Binding a nanobody to a DUF3263 protein

The nanobody covered two features of its target, a DUF3263 domain-containing protein from Microbacterium. One was the N-terminal loop, which begins with largely nonpolar residues and continues into a run of aspartates. The other was a helical surface where nonpolar side chains lay among acidic and basic ones.

Target sequence: MITPDDDFGLPDDRARQLLAFAAAHPNLARAEEGIRRELGLTPARYHQLLRRLIDTQQALDIDPMLTHRLRRTRDEAQAELARRLGTAH

Starting nanobody: QVQLVESGGGLVQAGGSLRLSCAASGFIFRLISHHWYRQAPGKEREWVAAITSRGSSPHYADSVKGRFTISRDNAKNTVYLQMNSLKPEDTAVYYCNVLIRPRGRPAEDYWGQGTQVTVSA

Co-folded model of the target and the binder:
Amino acid sequence: MITPDDDFGLPDDRARQLLAFAAAHPNLARAEEGIRRELGLTPARYHQLLRRLIDTQQALDIDPMLTHRLRRTRDEAQAELARRLGTAH
Amino acid sequence: QVQLVESGGGLVQAGGSLRLSCAASGFIFRLISHHWYRQAPGKEREWVAAITSRGSSPHYADSVKGRFTISRDNAKNTVYLQMNSLKPEDTAVYYCNVLIRPRGRPAEDYWGQGTQVTVSA
Repeated sequence: MITPDDDFGLPDDRARQLLAFAAAHPNLARAEEGIRRELGLTPARYHQLLRRLIDTQQALDIDPMLTHRLRRTRDEAQAELARRLGTAH
Repeated sequence: QVQLVESGGGLVQAGGSLRLSCAASGFIFRLISHHWYRQAPGKEREWVAAITSRGSSPHYADSVKGRFTISRDNAKNTVYLQMNSLKPEDTAVYYCNVLIRPRGRPAEDYWGQGTQVTVSA
């Protein structure tokens, strides 16, 4: 029996804010000023928080379709990186 | 051990209905959001619907809204997908999915083996 343990969470309003920003800015690399101005975070901190948030029941409860999309995008980027690194024989 | 077992797929004419089931074990069912995905031949797996752990709130992809209904029965550890007004475009293998973070471990997706749904014109 696996017992879930989400060791990360935010106040619901804050979690919604982080997810909403990602939904509104498909290219987060071009949104760095908005991250600082609207969220009060450095881009590095936002990306750290978002990466952890999208692997939680909290995010799935807030917006499961968006959370699925963000997780798929992350997984595709990781798979592409792994392919590039794994081509060395 | 987490186990998800889909059932209820089959062949149906366009306009028909099917009800899929996902029987779950190996985790605390009521604490976990459940998702349905589907994968048609030659296409990427796509998200179809979810039912959240809190409030049991249903969510749907635009392509299925108004036709599909997700529900859960916590007493039976089972999630359902009622599919009405089926179209040939709904033809796919349907999978149930959960995301679980065990204590001290990264979150991991678990998938069932899938159930085939075929909708003939």

All structures and binding changes described here were computed predictions, not experimental observations.

In the starting model, the binder's first and third binding loops, CDR1 and CDR3, met the target's N-terminal loop and reached onto the helical surface. CDR2 gathered around target Asp61, while framework residues Tyr37 and Trp47 rested against target His68. Each variant was built on the current lead, the best design so far, and its mutations were kept only if it scored higher.

The first variant combined Ser53Gln and Arg54Phe in CDR2. Ser53 had hydrogen-bonded to target Asp61, and Arg54 had formed a salt bridge with target Asp12. Predicted affinity fell sharply, and the model gave no reliable binding arrangement. A small hydroxyl and a positive charge plausibly suited this acidic patch better than a longer amide and a nonpolar ring.

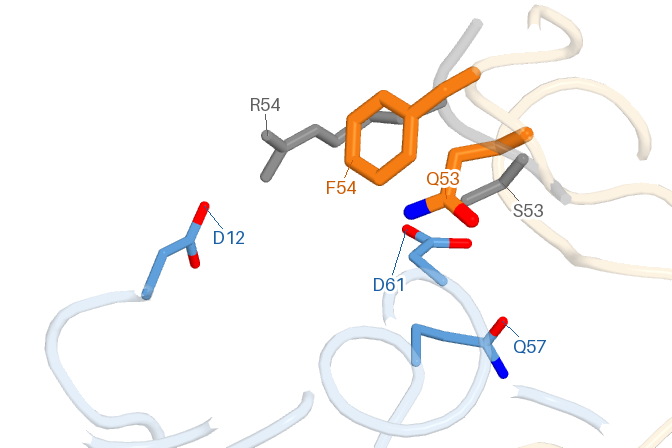
Ser53Gln and Arg54Phe are overlaid on the earlier pose, with old side chains gray, new ones orange, and target Asp12, Gln57 and Asp61 blue. These views use one predicted model apiece and draw its polar contacts as dashes; the description keeps to bonds found in a majority of the models.

In CDR1, Ile28Thr was paired with Ile32Val. Ile28 had only grazed target Met1, Ile2 and Thr3, while Ile32 lay against target Pro4 and Gln57. This variant scored above the starting design and became the current lead. Thr28 made a backbone-to-backbone hydrogen bond with target Ile2 and also hydrogen-bonded to Thr3, while Val32 kept its predecessor's contacts. Elsewhere, binder Glu44 and Arg45 engaged target Arg72, although binder Val2 lost contact with target Ile2. Polar pairing along the target's loop may explain the gain, but neither mutation was tested alone.

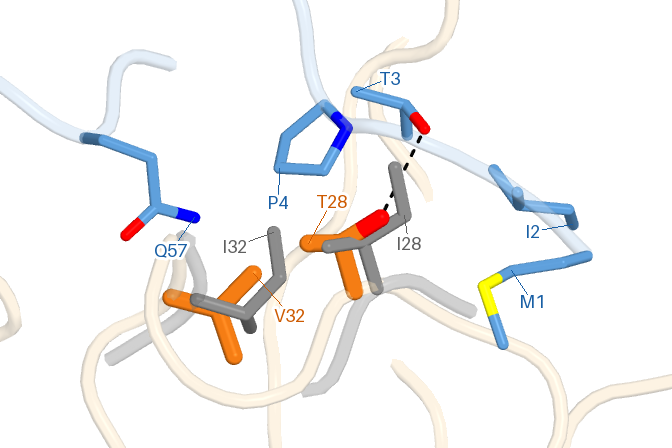
Ile28Thr and Ile32Val are shown with target Met1 through Pro4 and Gln57.

Ser53His came next, together with Tyr110Ser in CDR3. Ser53 had bonded to target Asp61, whereas Tyr110 merely brushed target Ile2. The pair scored far below the current lead and could not be placed with confidence. An imidazole ring may have been too bulky for the serine's position, though the lost tyrosine could also have mattered.

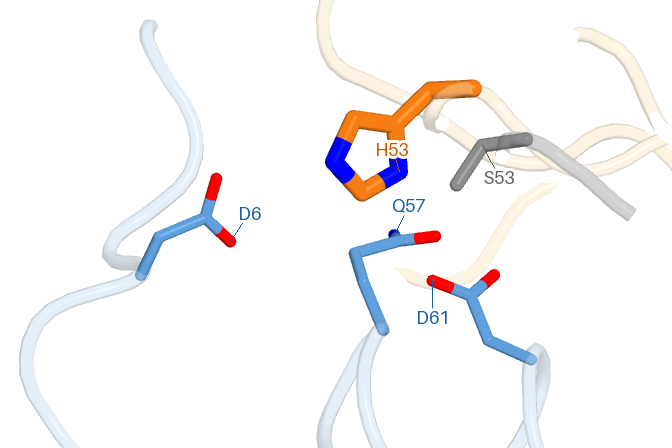
Ser53His is shown near target Asp6, Gln57 and Asp61.

Gly26Ser and Phe27Asp altered neighboring CDR1 residues that both met target Ile2, the glycine through a backbone hydrogen bond and the phenylalanine through packing. There was a large fall in predicted affinity, and the pose was uncertain. Aspartate was probably a poor partner for a nonpolar side chain, and serine may have restricted a backbone shape available to glycine.

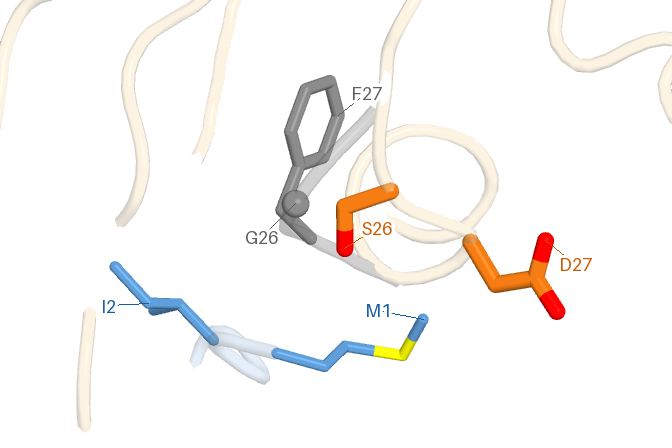
Gly26Ser and Phe27Asp are overlaid on the earlier pose beside target Met1 and Ile2.

Another CDR1 variant joined the reversion Thr28Ile to Ser33Pro. Thr28 had hydrogen-bonded to target Ile2 and Thr3, and Ser33 to target Gln57 and Asp61. Predicted affinity fell steeply, with no dependable pose. Proline has neither a hydroxyl nor a backbone NH, so it probably disrupted bonding to the helical surface, on top of any cost of the reversion.

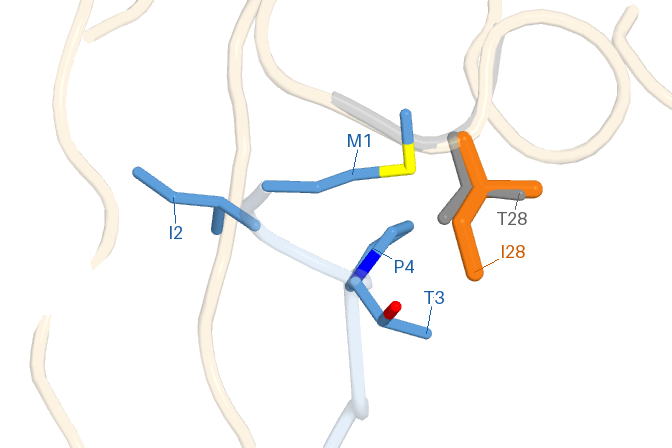
Thr28Ile is overlaid on the earlier pose along target Met1 through Pro4.

In CDR3, Gly104Arg accompanied Asp109Gly. Gly104 had scarcely reached target Asp7, while Asp109 formed a salt bridge with target Arg71. The variant scored far below the current lead, and its placement was unresolved. Removing the charge opposite Arg71 was one likely cost, and moving a flexible glycine to another position may have reshaped the loop.

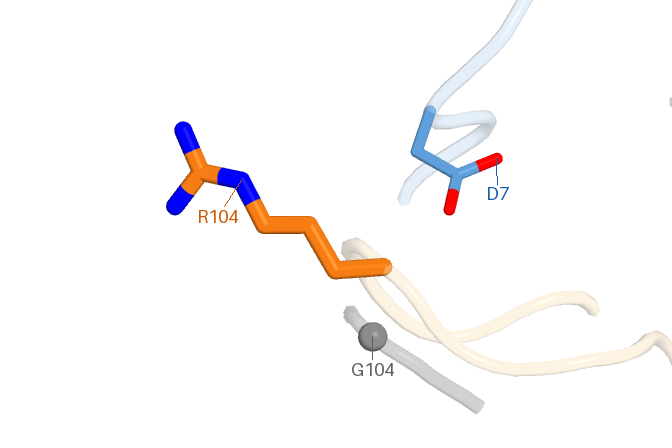
Gly104Arg is overlaid on the earlier pose near target Asp7.

Phe27Leu and Gly104Ala replaced the CDR1 ring resting on target Ile2 and the CDR3 glycine at the edge of target Asp7. Predicted affinity fell a long way. No trustworthy contacts emerged, but the result suggested that leucine could not stand in for the ring, that CDR3 needed its glycine, or both.

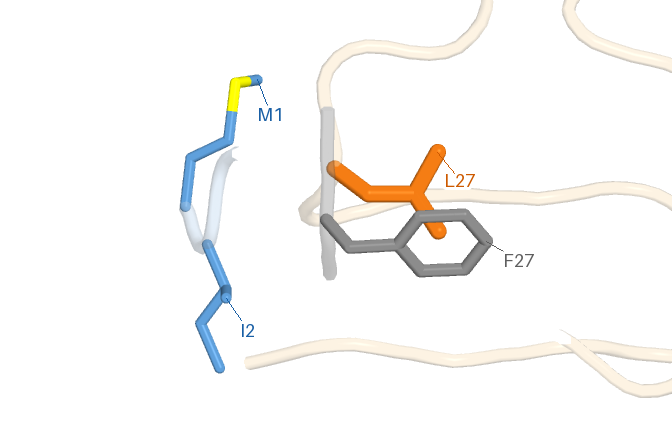
Phe27Leu is shown with target Met1 and Ile2.

Phe27Tyr, made alone, added a hydroxyl to the ring that lay against target Ile2. It scored far below the current lead and yielded no convincing pose. Position 27 thus appeared to require phenylalanine quite specifically, perhaps because its surroundings closely fitted an unsubstituted ring.

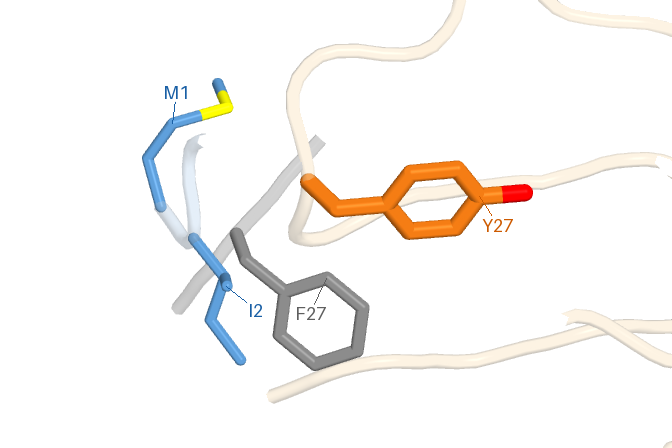
Phe27Tyr is shown beside target Met1 and Ile2.

Leu99Asp and Pro102Val both lay in CDR3. Leu99 had nestled against target Asp55, Leu60 and Arg71, with a backbone hydrogen bond to Gln57, and Pro102 had rested on target Ile2. Predicted affinity fell markedly, and the complex could not be modelled reliably. A negative charge beside Asp55 and Leu60 was probably unfavorable, and losing proline may have loosened the loop.

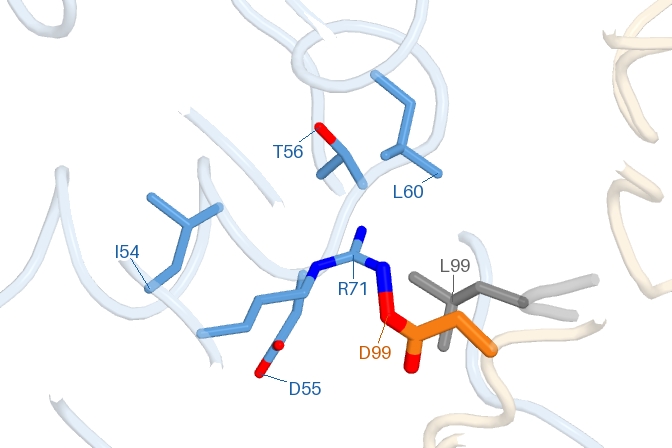
Leu99Asp is shown among target Asp55, Thr56, Leu60 and Arg71.

Arg54Ser and Arg101Lys changed an arginine in each of CDR2 and CDR3. In the current lead, Arg54 formed salt bridges with target Asp12 and Asp61. Arg101 bonded to the backbone of target Asp5, lay against Asp6 and paired with Asp7, though it also sat near the like charge of target Arg52. The variant scored far below the current lead, without a credible pose. Serine removed a charge facing an acidic patch, and lysine may have lacked arginine's reach.

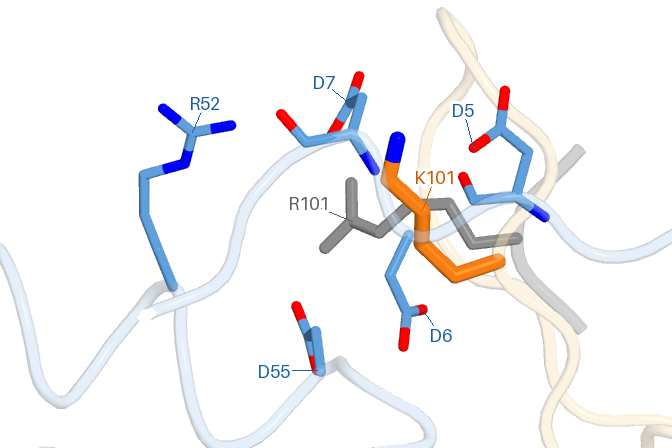
Arg101Lys is overlaid on the earlier pose near target Asp5, Asp6, Asp7 and Arg52.

The single mutation Tyr110Leu changed the CDR3 residue that skimmed target Ile2. Predicted affinity fell heavily, leaving the binding geometry uncertain. So slight a contact did not explain the loss. The tyrosine may have supported the nanobody's own loop, which would also fit the earlier result with serine here.

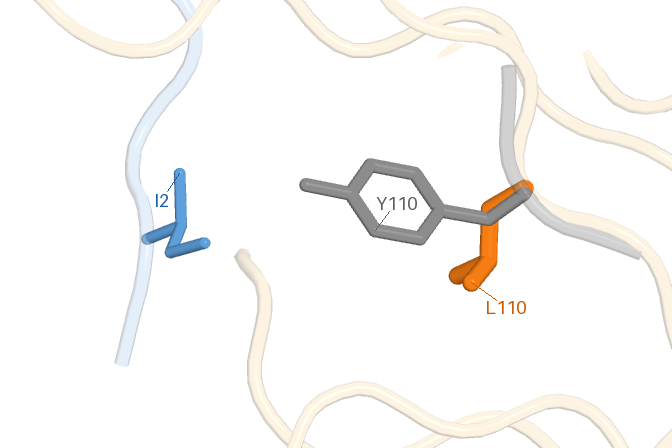
Tyr110Leu is overlaid on the earlier pose beside target Ile2.

Thr52Asn in CDR2 was combined with Asp109Pro in CDR3. Thr52 had leaned on target Asp61, and Asp109 had paired with target Arg71. This variant scored far below the current lead, and its contacts were unclear. As with glycine at 109, the missing negative charge was a likely cause, although proline's rigidity or the asparagine could have contributed.

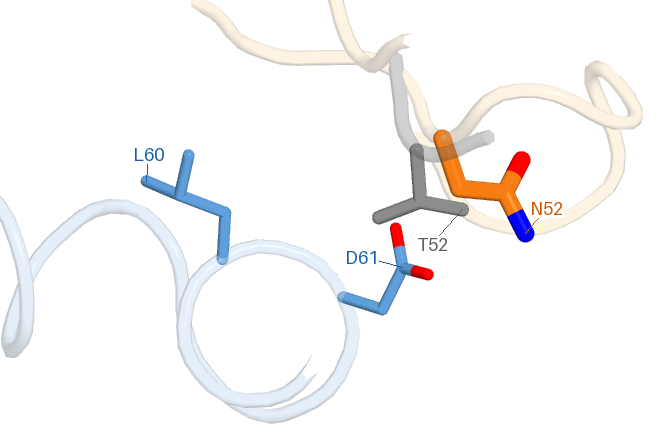
Thr52Asn is overlaid on the earlier pose next to target Leu60 and Asp61.

His35Val replaced a CDR1 histidine that rested against target Pro64. Predicted affinity rose, and the variant became the current lead. Val35 made no lasting contact with the target. Binder Thr28 and Thr52 gained packing against target Thr3 and Pro64, respectively, while binder Val32 drew away from target Gln57 and the bonds to target Arg72 disappeared. These exchanges did not clearly explain the gain; the smaller side chain may have let its neighbors settle better.

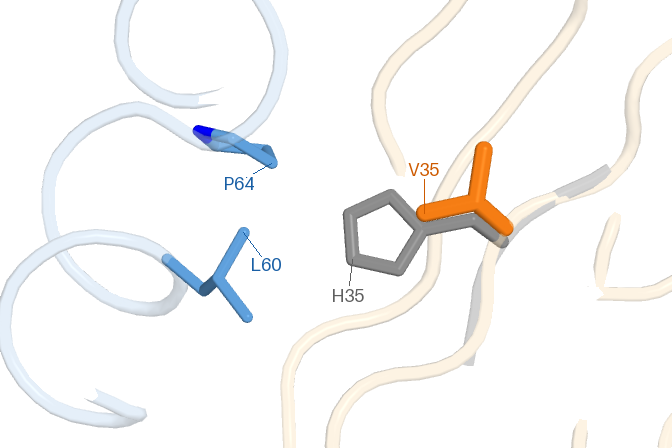
His35Val is shown with target Leu60 and Pro64.

Ser53Tyr and Arg54Tyr placed two rings in CDR2, where Ser53 had hydrogen-bonded to target Asp61 and Arg54 had paired with target Asp12 and Asp61. A large fall in predicted affinity followed, with no settled pose. Like glutamine and histidine, tyrosine may have been too large for position 53, and the charge at 54 was again gone.

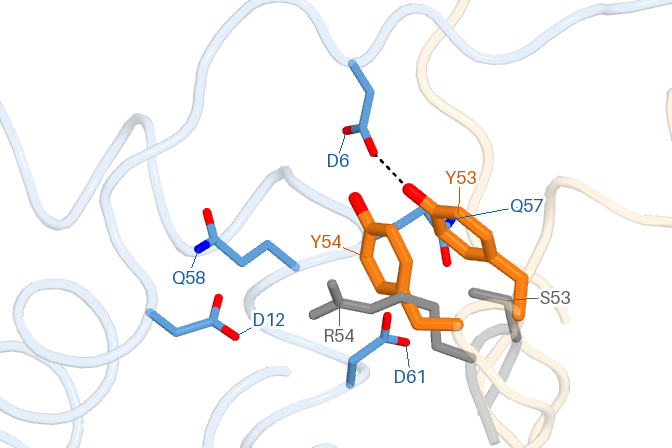
Ser53Tyr and Arg54Tyr are shown near target Asp12, Gln57 and Asp61.

Arg54Trp was joined by Leu99Ile. Arg54 had bridged to target Asp12 and Asp61, while Leu99 lay against target Asp55, Leu60 and Arg71. The variant scored far below the current lead. Trp54 found no stable partner, and Ile99 kept target Gln57, Leu60 and Arg71 but traded Asp55 for His68. Binder Ser33 and Trp47 lost packing against target Leu60 and Pro64, respectively. Every variant lacking Arg54 had fared badly, suggesting that its charge mattered, though it was never changed alone.

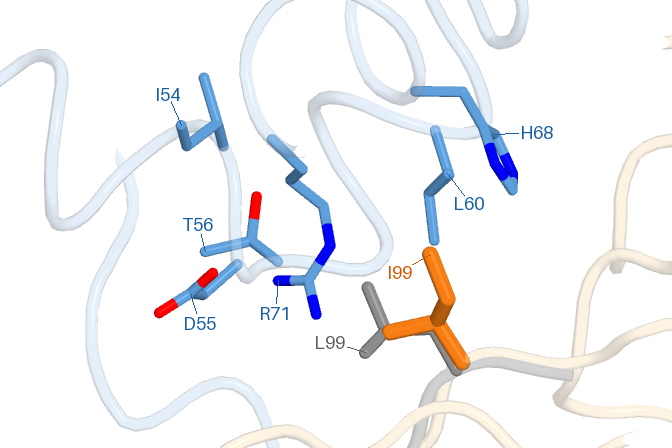
Leu99Ile is shown among target Asp55, Leu60, His68 and Arg71.

Asn97Trp and Leu99Met were made together in CDR3. Asn97 had made no consistent target contact, while Leu99 touched target Asp55, Leu60 and Arg71 and bonded through its backbone to Gln57. Predicted affinity rose, making this the current lead. Trp97 reached target Leu60, and Met99 kept the leucine's contacts except for trading Arg71 for Thr56. Binder Glu44 regained its salt bridge with target Arg72. Fuller nonpolar coverage of Leu60 plausibly helped, but the two mutations' effects could not be separated.

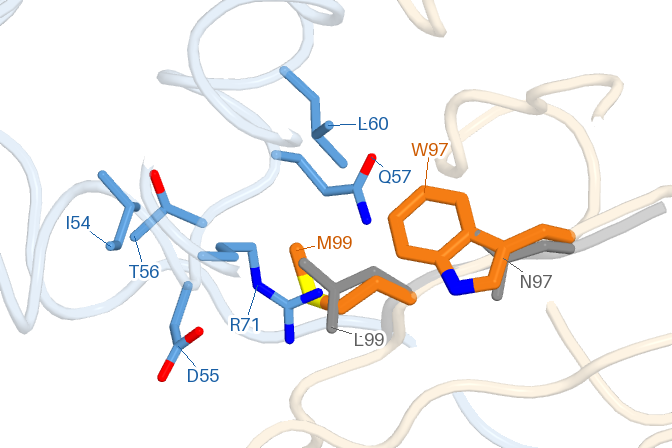
Asn97Trp and Leu99Met are shown with target Asp55, Thr56, Gln57, Leu60 and Arg71.

That variant was the best overall, carrying Ile28Thr, Ile32Val, His35Val, Asn97Trp and Leu99Met. It scored far above the starting design, and its interface was predicted with moderate confidence.

Final nanobody: QVQLVESGGGLVQAGGSLRLSCAASGFTFRLVSHVWYRQAPGKEREWVAAITSRGSSPHYADSVKGRFTISRDNAKNTVYLQMNSLKPEDTAVYYCWVMIRPRGRPAEDYWGQGTQVTVSA

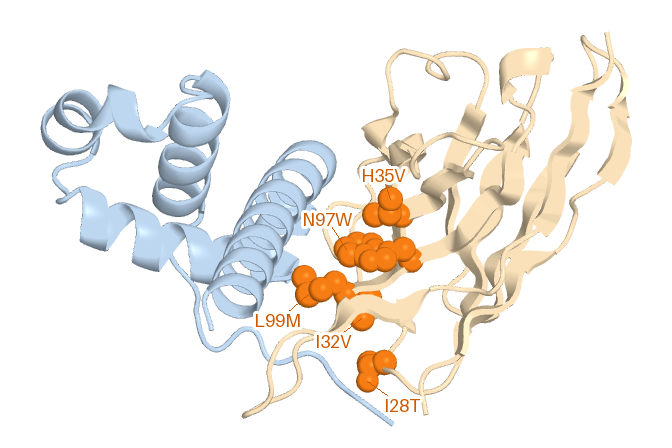
The final complex is shown with the target pale blue, the binder pale orange, and the side chains that differ from the start as orange spheres.

Along the target's N-terminal loop, the predictions favored backbone pairing through binder Gly26, Thr28 and Arg101, with Phe27 against target Ile2 and arginines near the aspartates. On the helical surface, they favored small hydroxyls at binder positions 33 and 53 and an arginine at 54 around target Asp61, large nonpolar residues at 97 and 99 over target Leu60, and an aspartate at 109 opposite target Arg71. Valine was preferred to histidine at 35, while binder Tyr37 and Trp47 covered target His68 and were never varied. The clearest mutations to avoid were Phe27Tyr and Tyr110Leu, each costly alone. Paired mutations argued, less directly, against bulk at 53, proline at 33, a negative charge at 99, replacing Gly104, and removing the charge at 54 or 109.